Student: The target is a putative ubiquitin-related domain-containing protein from Asteroideae.

Target sequence: MGSPLVPVKLENENEINLKVVSQLNELDQYFRVKRDEPMQQLMIRWSVRADVQDYRTCRFLFDGKRVDEKKTPKELKMEDGDSIDVFTELIGG

Starting minibinder: NSILERVLKSEGDFSRELIERAFEQVRRELEEIEELLEERGGSEESRQRLEMLRTQFQLFRQALENSDPEILREEIQLFIRKFLRFIRSQ

A model of the two together, with the target as the first chain:
Amino acid sequence: MGSPLVPVKLENENEINLKVVSQLNELDQYFRVKRDEPMQQLMIRWSVRADVQDYRTCRFLFDGKRVDEKKTPKELKMEDGDSIDVFTELIGG
Amino acid sequence: NSILERVLKSEGDFSRELIERAFEQVRRELEEIEELLEERGGSEESRQRLEMLRTQFQLFRQALENSDPEILREEIQLFIRKFLRFIRSQ
Repeated sequence: MGSPLVPVKLENENEINLKVVSQLNELDQYFRVKRDEPMQQLMIRWSVRADVQDYRTCRFLFDGKRVDEKKTPKELKMEDGDSIDVFTELIGG
Repeated sequence: NSILERVLKSEGDFSRELIERAFEQVRRELEEIEELLEERGGSEESRQRLEMLRTQFQLFRQALENSDPEILREEIQLFIRKFLRFIRSQ
């Protein structure tokens, strides 16, 4: 296990820990992110950890709504410890 | 590959200069392995893995330009580890 499985203590008000839940991984992945950076950053970071070629083939959901990659956690009103669900696109169906 | 191993073993601050040098080496080695696989007709698995790593590298390099390397430390080290595993298997 290279990455922490629990949230890292926050160092300032501009950073939060977000949990990403996916059927592709057995364990939830935690990311320390800046509240003023686009969610695209998290999606790319997640794809590296999940060994997914291109994050754009996945759907990221927060509170059941698709996350716009150009929005920031602040704009989406995300808080420390919030959870994001990731699903792959359906094929054939 | 000494620059890539330095990144993997770094416990101090990730300097942007160090990471940029490491990623420039990754870029060069990706080009070299692509040429190798074209010459010898590499396996379907090798060509798919190369394409995956190329796509991830391009997207990840973009993310690095817009963020503090220290925040990306775990992903940077993981990507380099995956990259080295791939080239060593060819």

Tutor: All the structures and changes in binding here are computed, with none measured experimentally.

Student: The first step is E74F, in the binder's fourth helix. What happens?

Tutor: Predicted binding is essentially unchanged, so the starting design remains the parent, the best so far on which each swap is made. The glutamate forms a salt bridge with target R49, whereas phenylalanine rests against that arginine. Either the ring compensates or the bridge contributes little.

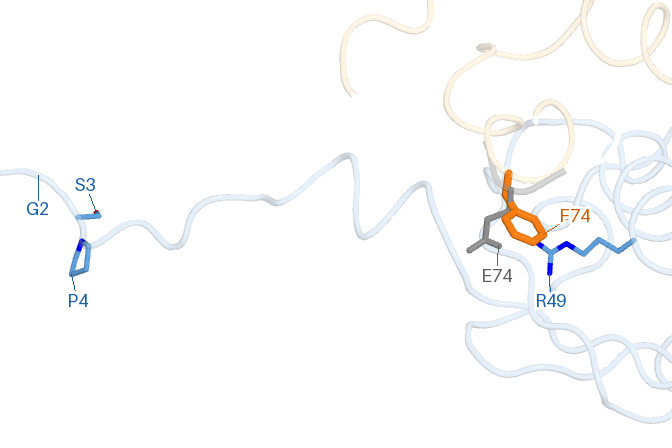
E74F near target R49, with the old side chain in gray, the new one in orange and target residues in blue. Each close-up shows one of several predicted models, with close polar atoms joined by dashes; the text goes by what most predictions agree on, which may be fewer bonds.

Student: What about L59V, in the third helix?

Tutor: It scores far below the parent. Leucine nestles against target I44, D54 and Y55, but with valine the complex cannot be modelled reliably. The site probably needs leucine's nonpolar reach, and valine also suits a helix less well.

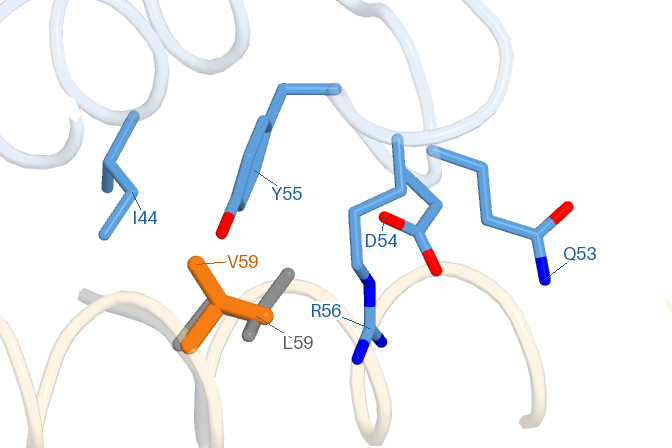
L59V with target I44, D54 and Y55.

Student: And E74G?

Tutor: That swap is predicted to diminish binding. The bridge to target R49 disappears, and glycine makes no lasting contact in its place. Since phenylalanine manages without the charge, the cost may come from having no side chain at all, or from glycine loosening the helix.

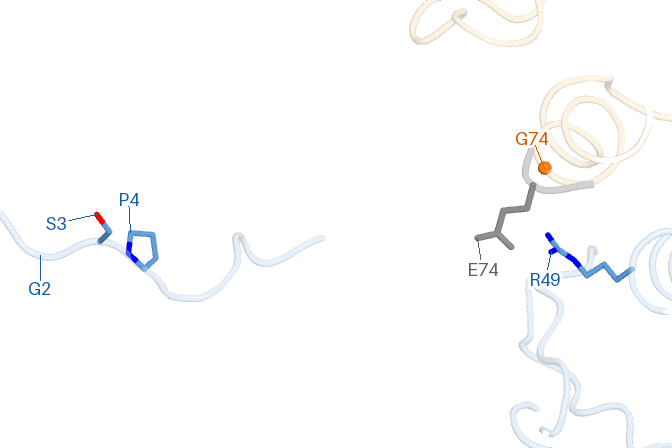
E74G beside target R49.

Student: How does the binder fare with R49G and E74V together?

Tutor: Predicted binding is weaker. The binder's own R49, in helix three, gives up its salt bridge to target D51, while valine at 74 only grazes the target's R49. Lost charge pairing or poorer helix formation could be responsible, and I cannot divide the effect between the swaps.

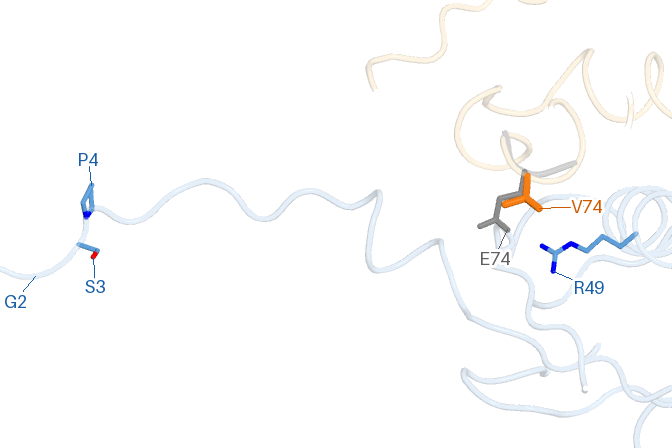
E74V, one swap of the pair, beside target R49.

Student: What does L78A do in helix four?

Tutor: It is expected to reduce affinity sharply. Leucine lies against target V48 and R49, while alanine hardly reaches V48. Shortening the side chain likely leaves this patch uncovered and forfeits the benefit of burying nonpolar surface.

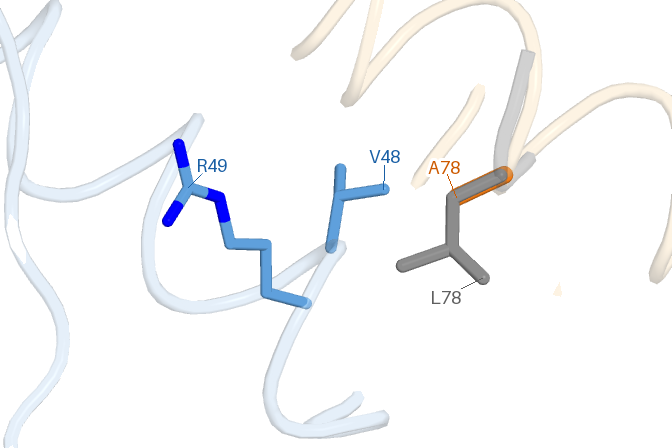
L78A with target V48 and R49.

Student: Suppose R49G is paired with A63Y, both in helix three.

Tutor: The pair scores well below the parent. Again the bridge to target D51 goes. Alanine at 63 sits against target I44, and tyrosine touches Q41 as well, but binder L59 loses its contact with I44. The ring may be wedging the helices apart, though it is not tested alone.

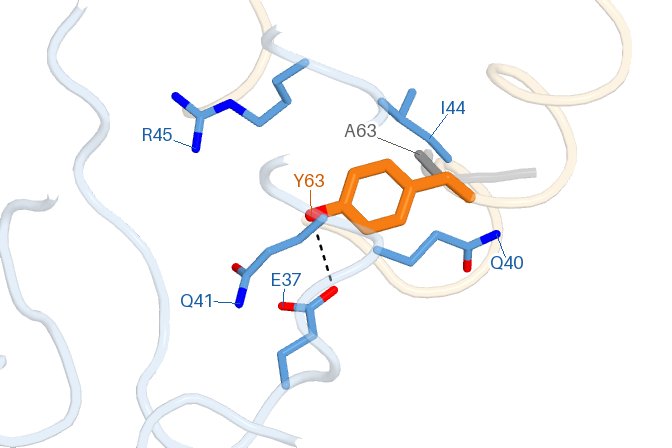
A63Y, one swap of the pair, with target Q41, I44 and R45.

Student: Next come S67D, in the loop between those helices, and L72Q in helix four.

Tutor: Predicted binding is much weaker. Serine hydrogen-bonds to target E37; aspartate finds a salt bridge with target K34 but brings its negative charge near E37. Glutamine at 72 still lies against target R45, with a more polar surface than leucine. Repulsion, poorer packing or both could explain the drop.

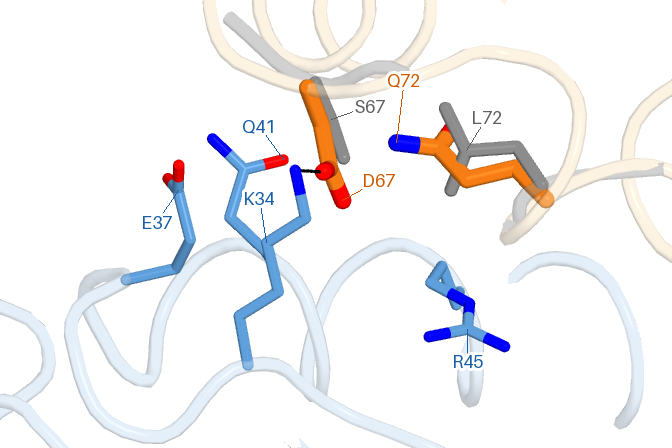
S67D and L72Q with target K34, E37 and R45.

Student: What comes of E75Q, also in helix four?

Tutor: It is predicted to diminish binding greatly. The glutamate lies along target R45 and R49 and forms salt bridges with both. With glutamine, no dependable bound arrangement emerges. The two side chains are nearly the same shape, which points to the negative charge as the important feature.

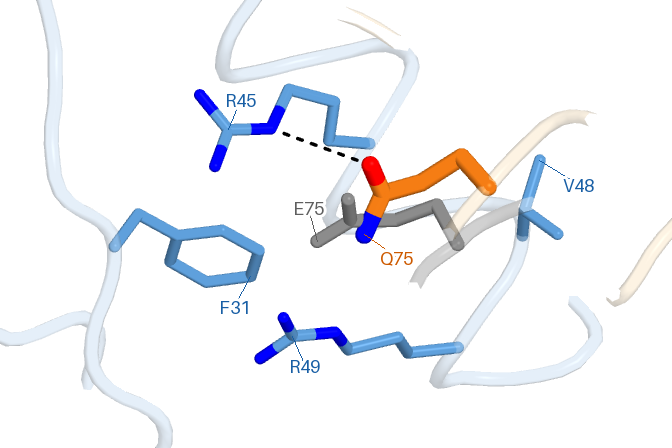
E75Q with target R45, V48 and R49.

Student: And M52T in helix three, combined with I71D in helix four?

Tutor: This design scores above the parent and takes its place, carrying both swaps forward. Methionine touches target D51 and Q53, while threonine keeps only Q53. At 71, a backbone hydrogen bond to target R45 gives way to a salt bridge with target K34, despite the like charge of target E15 nearby. Binder Q56 also gains a hydrogen bond to target D51 while losing one to the S47 backbone. The new bridge plausibly helps, but neither swap can take sole credit.

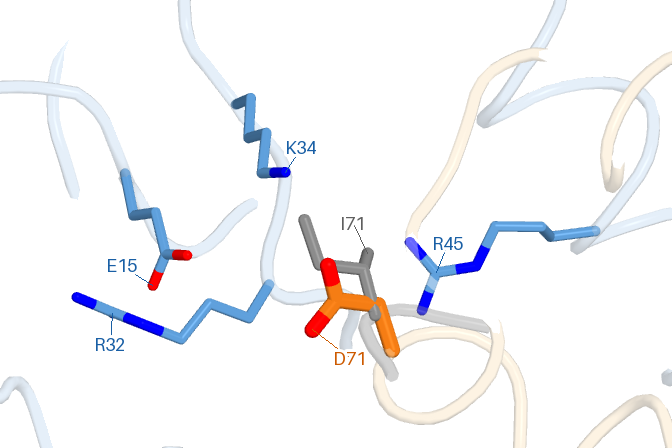
I71D, one swap of the pair, with target E15, K34 and R45.

Student: On that parent, what does S67Y do?

Tutor: It is expected to reduce affinity. Serine now hydrogen-bonds to target E37 and Q41. Tyrosine instead leans on E37, P38 and Q41 and bonds to Q40, while binder A63 loses its backbone bond to Q41 and binder Q56 its bond to D51. The bulky ring seems to shift the fit, so touching more of the target need not help.

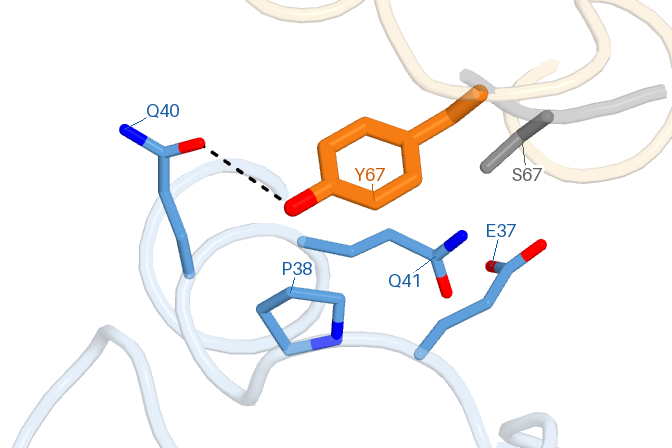
S67Y with target E37, P38, Q40 and Q41.

Student: How about E75Y with L78D?

Tutor: Together they score far below the parent, and where the binder sits becomes uncertain. The parent's E75 bridges target R45 and R49, and its L78 covers V48. These swaps remove the charge from the first site and put one at the nonpolar second. Both positions are sensitive on their own, so either could account for this.

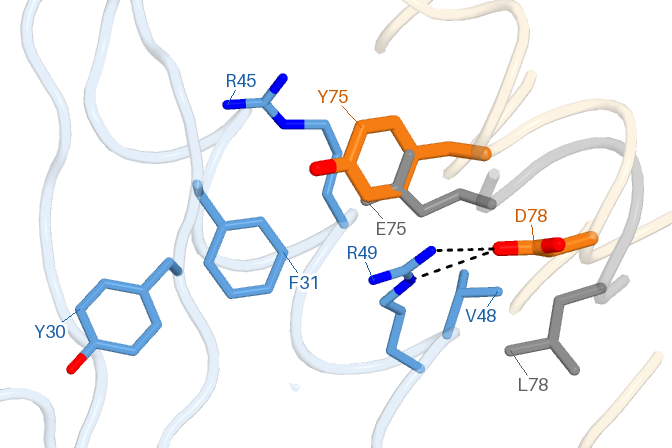
E75Y and L78D with target R45, V48 and R49.

Student: What about L72F?

Tutor: Predicted binding holds about level, and the parent keeps leucine. Both side chains rest against target R45. An arginine offers a hydrocarbon stem and a flat head, which can apparently accommodate either nonpolar shape.

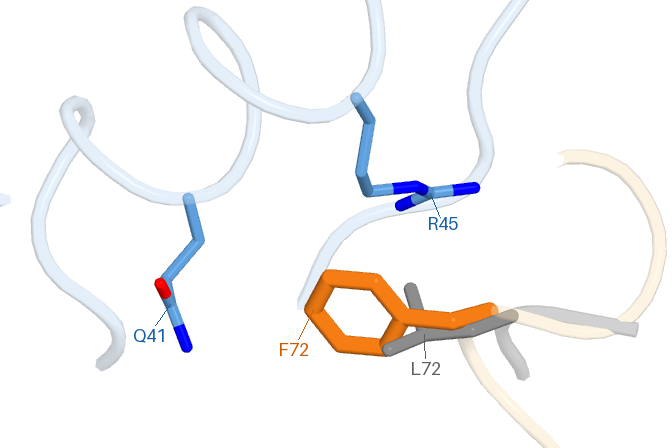
L72F with target Q41 and R45.

Student: And L59D?

Tutor: A large loss of affinity is expected. Aspartate still touches target I44 and Y55 and even forms a salt bridge with target R56, but it sits near negatively charged D54, which leucine simply rests against. Binder T55 and Q56 also lose hydrogen bonds to target Q53 and D51, respectively. Taken with valine, this suggests the site needs both length and nonpolar character.

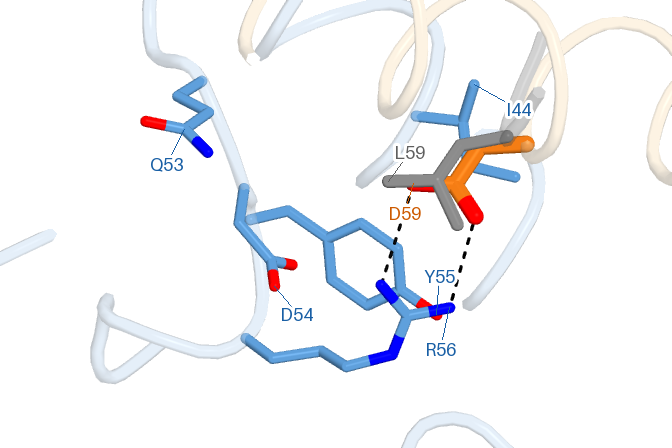
L59D with target I44, D54, Y55 and R56.

Student: What if A63M comes with D71I, which restores the original isoleucine?

Tutor: Predicted binding is far weaker. Methionine spreads across target Q41, I44 and R45 but lacks alanine's backbone hydrogen bond to Q41. Isoleucine abandons the K34 bridge and only skims the target, and binder S67 loses its bond to target E37. Crowding at 63 would fit the tyrosine result, but both designs carry a second swap.

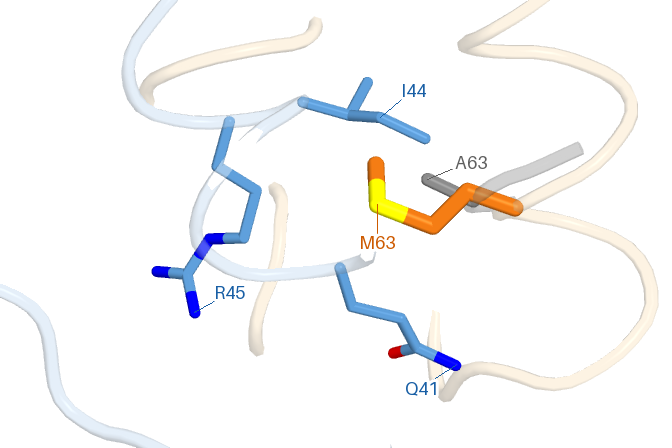
A63M, one swap of the pair, with target Q41, I44 and R45.

Student: What does F60L do in helix three?

Tutor: It is predicted to boost binding, so it joins T52 and D71 in the new parent. Phenylalanine and leucine both contact target V48, and the binder's loop residue D68 gains a salt bridge with target K34. The smaller side chain may let the binder settle more comfortably, although the local contacts do not show why.

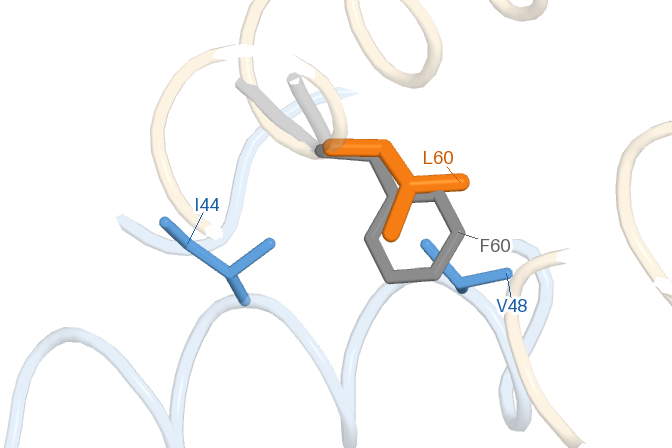
F60L with target I44 and V48.

Student: And Q62E, along the same helix?

Tutor: It scores about even with the parent, which keeps glutamine. The hydrogen bond to target Q40 is lost, and glutamate only brushes Q40 and R56. That bond looks dispensable.

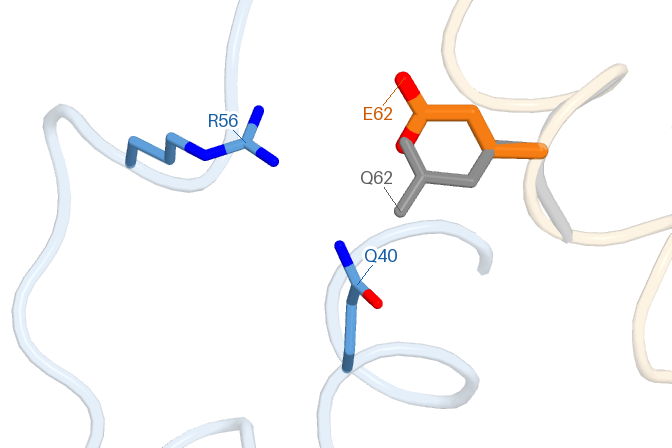
Q62E with target Q40 and R56.

Student: How does Q56L turn out?

Tutor: The swap is predicted to diminish binding. Glutamine, in helix three, hydrogen-bonds to target D51 and the backbone of V52. Leucine settles against target S47 and V48 but cannot make those bonds, and binder E51 loses a backbone bond to target Q53. Nonpolar contact seems a poor substitute for polar pairing with this target loop.

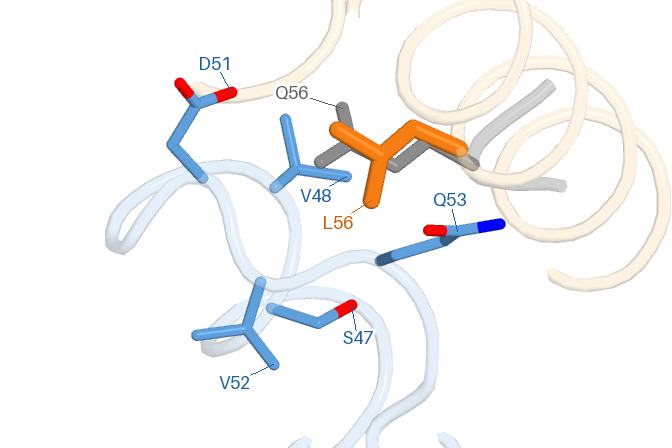
Q56L with target S47, V48, D51, V52 and Q53.

Student: What about E74D?

Tutor: Expected affinity hardly moves, and glutamate stays. The shorter aspartate scarcely reaches target R49, so the salt bridge goes at no clear cost. That agrees with phenylalanine, and suggests glycine's penalty has more to do with the helix than the charge.

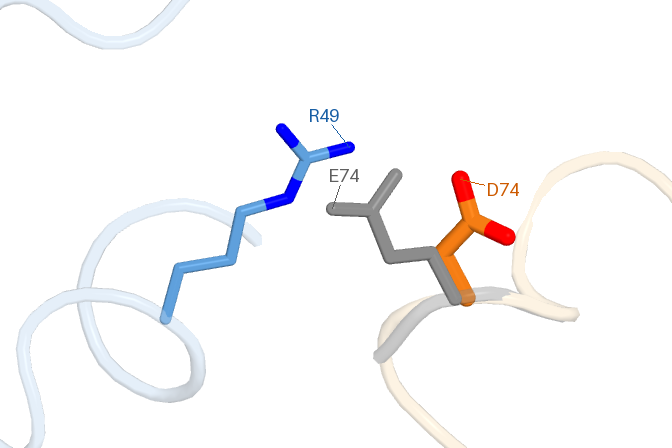
E74D beside target R49.

Student: And L78I together with F79K, in helix four?

Tutor: They score below the parent, so neither is kept. Isoleucine makes only glancing contact with target V48 and R49, where leucine sits snugly. At 79, phenylalanine just brushes V48, whereas lysine lies against it and bridges to target D51. Meanwhile, binder Q56 loses its bond to D51 and binder K82 its bond to the V48 backbone. Looser packing at 78 or lysine disturbing its neighbors could each be the cause.

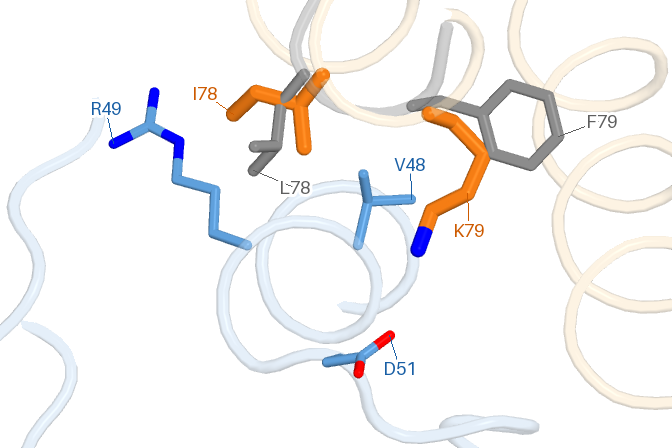
L78I and F79K with target V48, R49 and D51.

Student: Which design is best overall?

Tutor: The one carrying M52T, F60L and I71D. Its predicted binding is much stronger than the starting design's, and its interface is modelled with confidence.

Final sequence: NSILERVLKSEGDFSRELIERAFEQVRRELEEIEELLEERGGSEESRQRLETLRTQFQLLRQALENSDPEDLREEIQLFIRKFLRFIRSQ

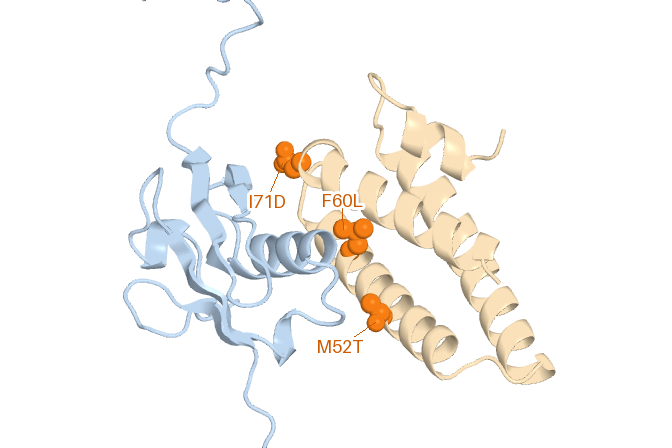
The whole final complex, with the target pale blue, the binder pale orange and side chains that differ from the start as orange spheres.

Student: So what does this target want from a binder?

Tutor: The predictions favor nonpolar side chains fitted to the target helix bearing I44 and V48. That means leucine at binder 59 against I44 and Y55, leucine at 78 over V48 and R49, and leucine rather than phenylalanine at 60. Alanine looks safest at 63, though larger residues appear only in paired swaps.

Around that core, they favor glutamate at binder 75 to engage target R45 and R49, glutamine at 56 to hydrogen-bond with the target's D51 loop, and a small serine at 67 beside target E37 and Q41. Aspartate at 71, facing target K34, is favored in combination with threonine at 52. Binder 62, 72 and 74 allow some freedom, and the salt bridge from 74 appears optional.

They argue against shortening or charging the leucines at 59 and 78, neutralizing 75, placing glycine at 74, and adding bulk at 67 or probably 63. A new contact is unlikely to pay if it disturbs the packing and hydrogen bonds around it.